The target is an endonuclease domain-containing protein from Bacteroidota. Its site consists of helices and adjoining loops, with hydrophobic side chains lying among polar and charged ones.

Target sequence: MNRENQIKNLDYLKERRRNLRKRLTPAEASLWSILKNRQAFGLKFRRQASIENYIVDFYCPKYKIVIELDGEPHFTEDQVNKDRLRDKRFQELGHKVLRYENLHVFDHPDFIFDDIKKIITSP

The starting binder was a nanobody (VHH): QVQLQESGGGLVQAGGSLRLSCVASGRTSDIYPMVWFRQAPGKERKFVAAINGDYTEYAESVKGRFTISRDNAKNTVHLQMNSLKPEDTAVYYCHSIDYDSGEAYWGKGTQVTVSS

The predicted pose of the binder on its target:
């Protein structure tokens, strides 16, 4: 790979990251600010982690904790069923799925930490 | 480092309008999520509205009355508050999150007082 192609690839990655930042919800950014750098009980969380063909908002590999943020309530039967099937698949793979509306991140992040604590302290 | 400064607060009668502004400085070329919170005396800080790019979100108590918008050329976020009620009385804080670093920044707040 020559140097000119390397520079073009770096510029593409910078623009891609800028575009991804524009699409993040403020709740996702807020939750990351309090999970990053092992701030939640010393646990490592990853953003936008892949589990099979799904991408989850946040993931802790050590305890297989999946955290999903829902920007809108979904009341259609189809969407509720898809979420249930997705959550069931994660549970079959041994993951603990935590799902919150954005309001919880903004107003009550302590509930999220309490739920994480229950998982890591369960026998 | 990012510094946030709110302005536009004041005293207004119920039914009136105010426009709050939050100016970000320090790292002005990047786009970050911006959030308004408010805190009434003796109460917990509560979410009001948020914006990132084209995404906006509002607390249920302000939907239809408040509008958040962003002027990226001036690194300024506005909160247009219409049909104000006495329960909107609070100190309003603007908040920014650098998602890449995870750093969070707060303004000093601006007082909004809505008289009946």
């Amino acid at each position: 790979m020559n140097r000119e192609n390397q520079i073009k690839n770096l510029d593409y990655l910078k623009e891609r990251r800028r575009n991804l930042r524009k699409r993040l919800t403020p709740a996702e950014a807020s939750l990351w600010s309090i999970l990053k750098n092992r701030q939640a009980f010393g646990l490592k969380f990853r953003r936008q982690a892949s589990i099979e063909n799904y991408i989850v908002d946040f993931y802790c590999p050590k305890y297989k904790i999946v955290i999903e943020l829902d920007g809108e309530p979904h009341f259609t039967e189809d969407q509720v069923n898809k979420d249930r099937l997705r959550d069931k698949r994660f549970q079959e793979l041994g993951h603990k799925v935590l799902r919150y509306e954005n309001l919880h991140v903004f107003d009550h992040p302590d509930f999220i930490f309490d739920d994480i604590k229950k998982i890591i302290t369960s026998p | 480092q990012v510094q946030l400064q709110e302005s536009g607060g004041g005293l207004v009668q119920a039914g009136g309008s105010l426009r709050l502004s939050c100016v970000a400085s320090g790292r002005t070329s990047d786009i970050y999520p911006m959030v308004w919170f408010r805190q009434a005396p003796g109460k917990e800080r509560k979410f009001v509205a948020a914006i990132n790019g084209d995404y906006t979100e509002y607390a249920e108590s302000v939907k239809g009355r408040f509008t958040i918008s962003r002027d990226n050329a001036k690194n300024t976020v506005h909160l247009q508050m219409n049909s104000l009620k006495p329960e909107d009385t609070a100190v309003y804080y603007c908040h920014s999150i650098d998602y890449d670093s995870g750093e969070a920044y707060w303004g000093k707040g601006t007082q909004v007082t809505v008289s009946s």

Every structure and binding outcome here was computed, and nothing was measured. Residues are numbered sequentially along each chain, not by an antibody scheme.

Initially, the binder's CDR1 lay near target Arg18, Arg21 and Lys22, CDR2 covered target Pro26, and CDR3 reached target Trp32. Binder Val35, Phe37 and Phe47 gathered around target Phe106.

Round 1 changed proline 33 to leucine in CDR1 and tyrosine 99 to phenylalanine in CDR3. The proline had touched target Pro26 and Ala29, and the tyrosine target Leu24, Glu28, Ala29, Trp32 and Arg47. Predicted binding improved, and this variant became the current lead. Leu33 rested on target Pro26 and Ser30, and Phe99 on target Arg21, Leu24 and Trp32. More hydrophobic side chains may suit this patch, although neither mutation was tested alone.

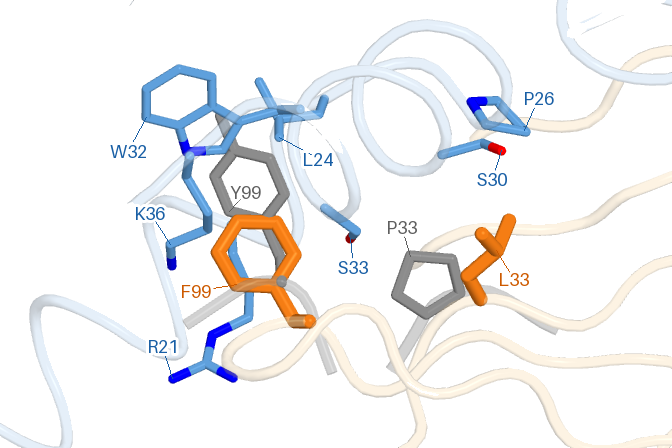
Proline 33 to leucine and tyrosine 99 to phenylalanine, old side chains gray and new ones orange, with target Leu24, Pro26 and Trp32 in blue. Only one of the repeated predictions is pictured each time, with dashes for its possible hydrogen bonds; the text follows the consensus of the predictions, so the two can differ.

Round 2 changed alanine 50 to lysine and tyrosine 55 to leucine in CDR2. In the current lead, the alanine touched target Pro26 and Phe106, and the tyrosine lay along target Arg23, Leu24 and Thr25. The variant was predicted to lose much of its affinity. It could not be placed reliably, perhaps because a long, charged lysine fits poorly between nonpolar rings.

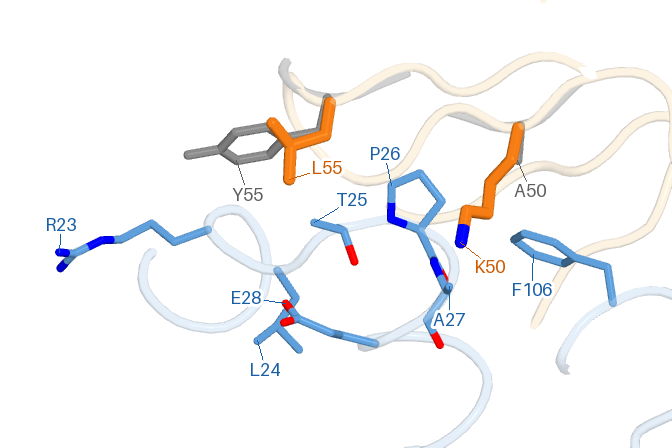
Alanine 50 to lysine and tyrosine 55 to leucine, overlaid on the earlier pose near target Pro26 and Phe106.

Round 3 replaced the same contacts, changing alanine 50 to histidine and tyrosine 55 to aspartate. Once these were introduced, the modelled interaction weakened sharply. No dependable arrangement emerged. Crowding at position 50 or loss of the tyrosine ring could have been responsible.

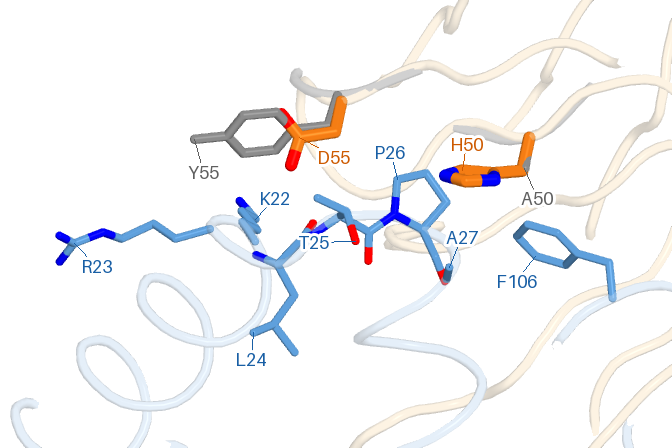
Alanine 50 to histidine and tyrosine 55 to aspartate, overlaid on the earlier pose near target Arg23 and Phe106.

Round 4 changed aspartate 100 to leucine and serine 101 to methionine in CDR3. The aspartate had formed a salt bridge with target Lys36 and a backbone hydrogen bond to target Asn37, while the serine grazed target Gln39. The predicted effect on binding was unfavorable. Both new residues only brushed Lys36, suggesting that hydrophobic bulk could not replace the charge pair.

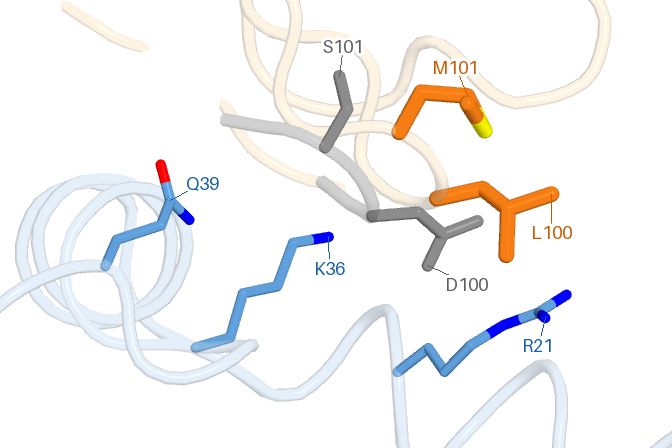
Aspartate 100 to leucine and serine 101 to methionine, with target Lys36 and Gln39.

Round 5 changed tyrosine 32 to glycine in CDR1 and aspartate 98 to asparagine in CDR3. The tyrosine had leaned on target Arg18, Arg21 and Lys22, and the aspartate scarcely reached target Ser33. Computed binding worsened. Neither replacement held a steady contact, and binder Asp100 lost its salt bridge, so part of the cost may have been indirect.

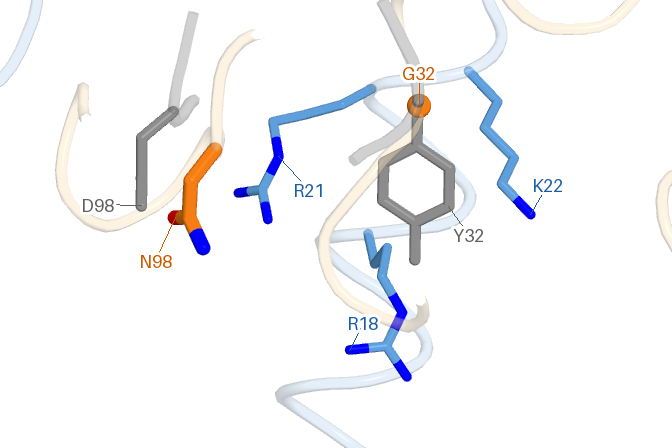
Tyrosine 32 to glycine and aspartate 98 to asparagine, with target Arg18, Arg21 and Lys22.

Round 6 changed tyrosine 32 to arginine, beside that same basic patch, and isoleucine 51 to tyrosine, where CDR2 skimmed target Pro26. The variant lost considerable predicted affinity. Its placement was uncertain, but charge repulsion and added bulk in CDR2 were both plausible causes.

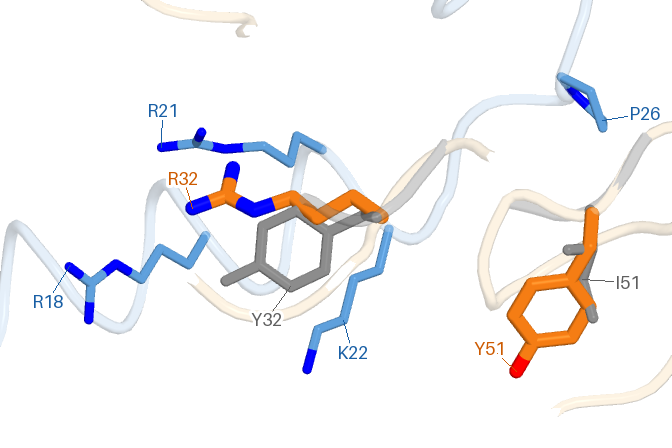
Tyrosine 32 to arginine and isoleucine 51 to tyrosine, overlaid on the earlier pose near target Arg21 and Pro26.

Round 7 changed glycine 53 to lysine, at a CDR2 position that just reached target Lys22. With the lysine in place, the modelled interaction weakened greatly. Lys53 lay against Lys22, but binder Asp30 lost its salt bridge to target Arg18, and binder Tyr32 left target Arg18 and Lys22. Extra positive charge probably unsettled this edge of the interface.

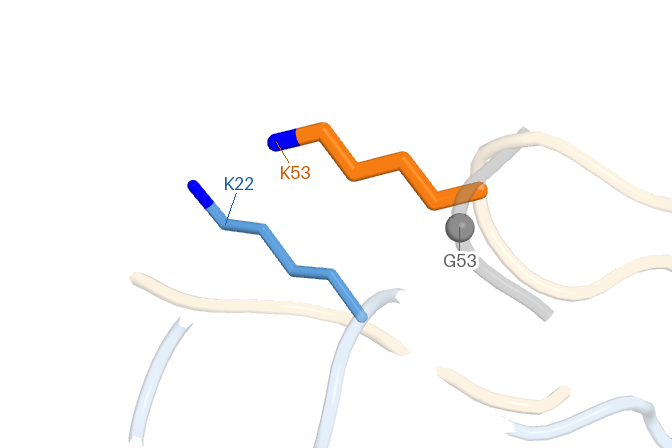
Glycine 53 to lysine, with target Lys22.

Round 8 changed aspartate 100 to arginine, replacing the partner of target Lys36. The computed verdict was strongly unfavorable. Arg100 hardly touched Lys36, and contacts with target Arg18 and Leu24 disappeared elsewhere. Reversing the charge likely turned attraction into repulsion.

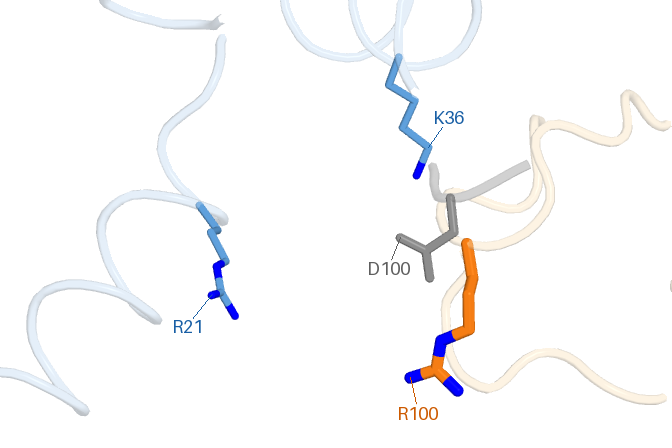
Aspartate 100 to arginine, with target Arg21 and Lys36.

Round 9 changed tyrosine 55 to tryptophan and glutamate 57 to isoleucine in CDR2. The tyrosine had covered target residues 23 to 25. The glutamate had touched target Pro26 and hydrogen-bonded to target Asn102 and the backbone of target Ala27. Predicted binding worsened severely, with no trustworthy pose. Isoleucine's side chain cannot make those bonds, and tryptophan may have been too large.

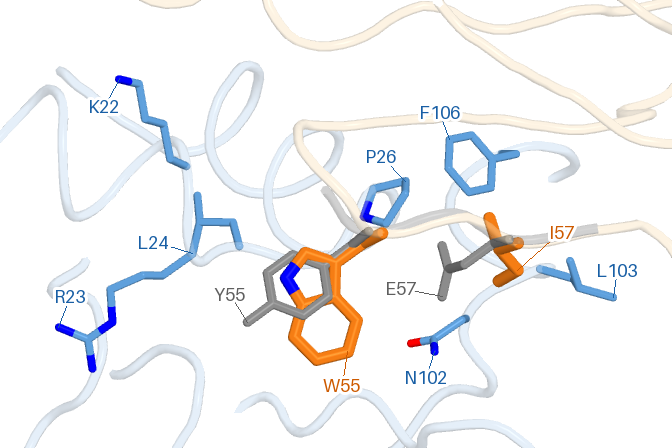
Tyrosine 55 to tryptophan and glutamate 57 to isoleucine, with target Arg23, Pro26 and Asn102.

Round 10 changed isoleucine 97 to leucine, where CDR3 met target Ser33. The variant gained predicted affinity and became the current lead. Leu97 reached both target Ser30 and Ser33, while binder Asp100 and Gly102 gained backbone hydrogen bonds to target Gln39 and Ser33, respectively. Moving the side chain's branch outward may have let the loop settle against the helix.

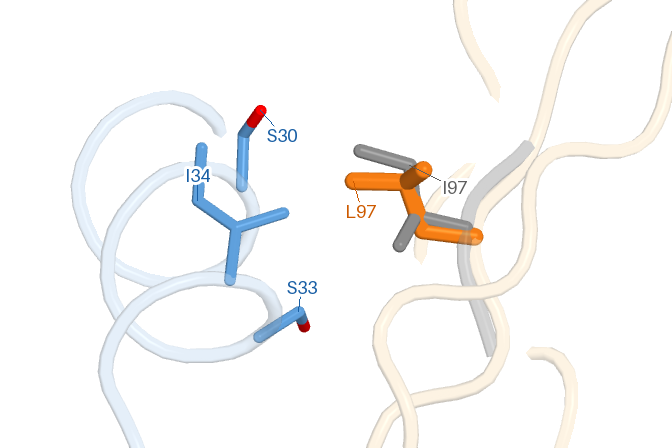
Isoleucine 97 to leucine, with target Ser30, Ser33 and Ile34.

Round 11 changed tyrosine 55 to aspartate alone, replacing the ring over target residues 23 to 25. Once it was introduced, the computed interaction weakened markedly. Asp55 touched target Pro26 instead, and CDR3 lost its newly gained hydrogen bonds. A short carboxylate apparently could not stand in for a broad ring.

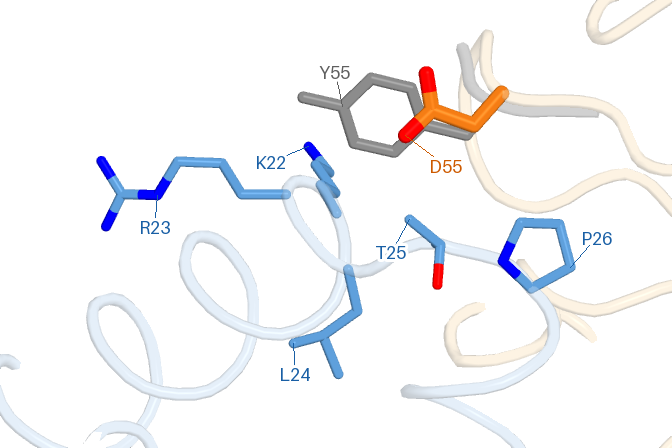
Tyrosine 55 to aspartate, with target Arg23 through Pro26.

Round 12 changed asparagine 52 to valine in CDR2 and glycine 102 to leucine in CDR3. The asparagine had touched target Pro26 and hydrogen-bonded to the backbone of target Arg21 and Leu24, and the glycine had bonded to the backbone of target Ser33. The prediction was highly unfavorable. No reliable pose was found, possibly because valine lacks the bonding amide or leucine constrained the loop.

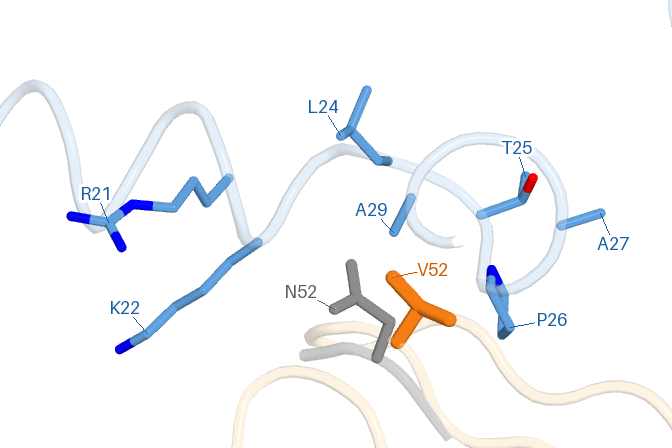
Asparagine 52 to valine, overlaid on the earlier pose near target Arg21, Leu24 and Pro26.

Round 13 changed tyrosine 55 to phenylalanine, removing the hydroxyl from the ring on target Arg23, Leu24 and Thr25. Predicted binding held, and the current lead kept its tyrosine. Phe55 made the same contacts, which suggested that the ring mattered more than its hydroxyl.

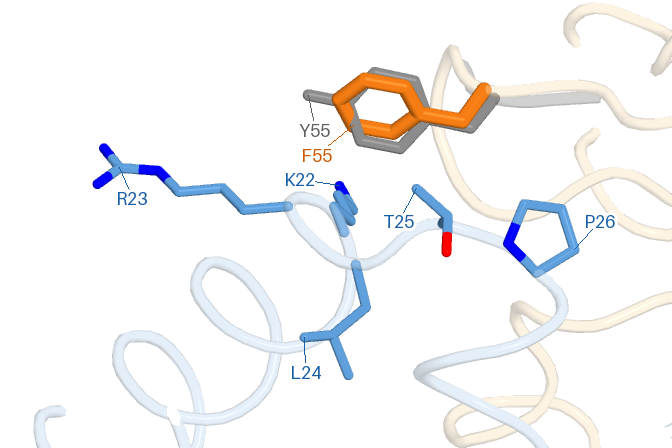
Tyrosine 55 to phenylalanine, with target Arg23, Leu24 and Thr25.

Round 14 changed asparagine 52 to lysine and aspartate 100 to serine. The old residues had gripped the target's backbone and its Lys36, respectively. The variant suffered a large loss of expected affinity. It had no convincing placement, perhaps because two polar anchors went together.

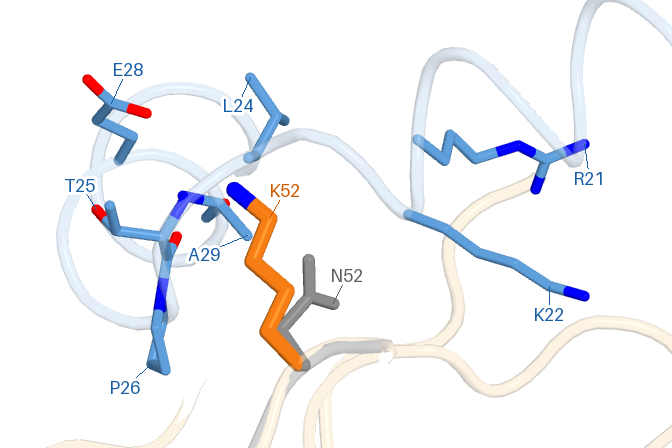
Asparagine 52 to lysine, overlaid on the earlier pose near target Arg21 and Leu24.

Round 15 changed aspartate 30 to asparagine and tyrosine 32 to aspartate in CDR1. In the current lead, Asp30 formed a salt bridge with target Arg21, and Tyr32 rested on target Arg21 and Lys22. With both mutations, the modelled interaction strengthened, and they were carried forward. The new residues only grazed the target. Binder Asn52 gained contact with target Ala29, and binder Lys74 came near the like-charged target Lys22. These contacts did not explain the gain, though an acid at position 32 might suit the basic patch from a distance.

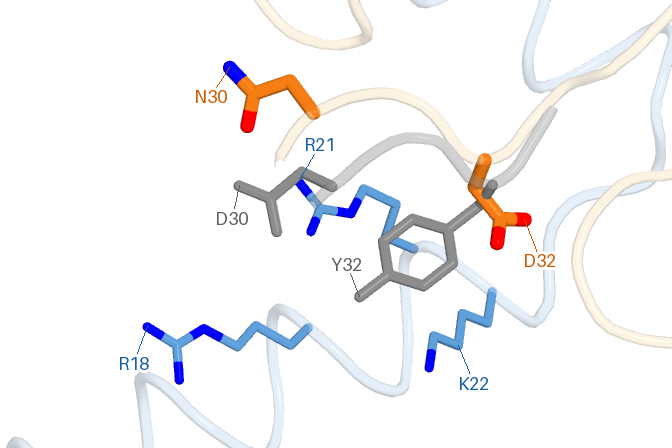
Aspartate 30 to asparagine and tyrosine 32 to aspartate, with target Arg18, Arg21 and Lys22.

Round 16 changed leucine 33 to isoleucine and phenylalanine 99 to glutamate. The leucine had sat on target Pro26 and Ser30, and the phenylalanine on target Arg21, Leu24 and Trp32. The predicted effect was very unfavorable, and the pose became uncertain. A charge on that largely hydrophobic surface was a likely cause, but the isoleucine may have contributed.

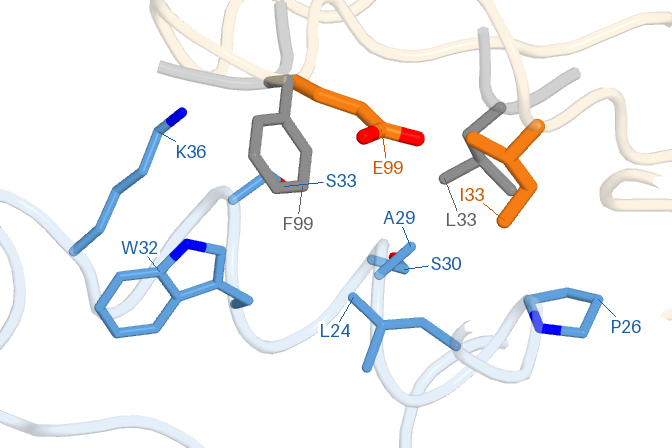
Leucine 33 to isoleucine and phenylalanine 99 to glutamate, with target Leu24, Pro26 and Trp32.

The best design came from round 15 and was predicted to bind far better than the start. It carried the new residues Asn30, Asp32, Leu33, Leu97 and Phe99.

Final sequence: QVQLQESGGGLVQAGGSLRLSCVASGRTSNIDLMVWFRQAPGKERKFVAAINGDYTEYAESVKGRFTISRDNAKNTVHLQMNSLKPEDTAVYYCHSLDFDSGEAYWGKGTQVTVSS

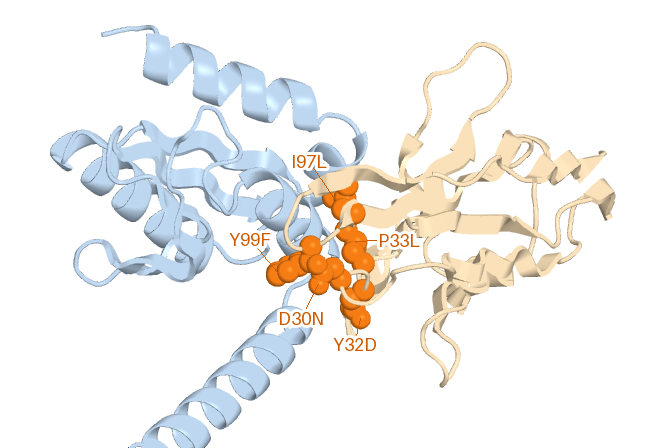
The final complex, target pale blue and binder pale orange, with side chains that differ from the start as orange spheres.

The predictions favor a binder with a hydrophobic center: Leu33 on target Pro26, Leu97 against target Ser30 and Ser33, and Phe99 beside target Leu24 and Trp32. Binder Val35, Phe37 and Phe47 cover target Phe106, although they were never varied. Binder position 55 is best served by tyrosine or phenylalanine, and position 50 probably by something small.

Around that center, they favor keeping binder Asn52 and Glu57 for hydrogen bonds and Asp100 opposite target Lys36. They argue against adding positive charge near the target's basic residues, putting charges on its hydrophobic patches, or trading polar anchors for nonpolar bulk. These preferences are firmest at binder positions 53, 55, 97 and 100, where mutations were tested singly.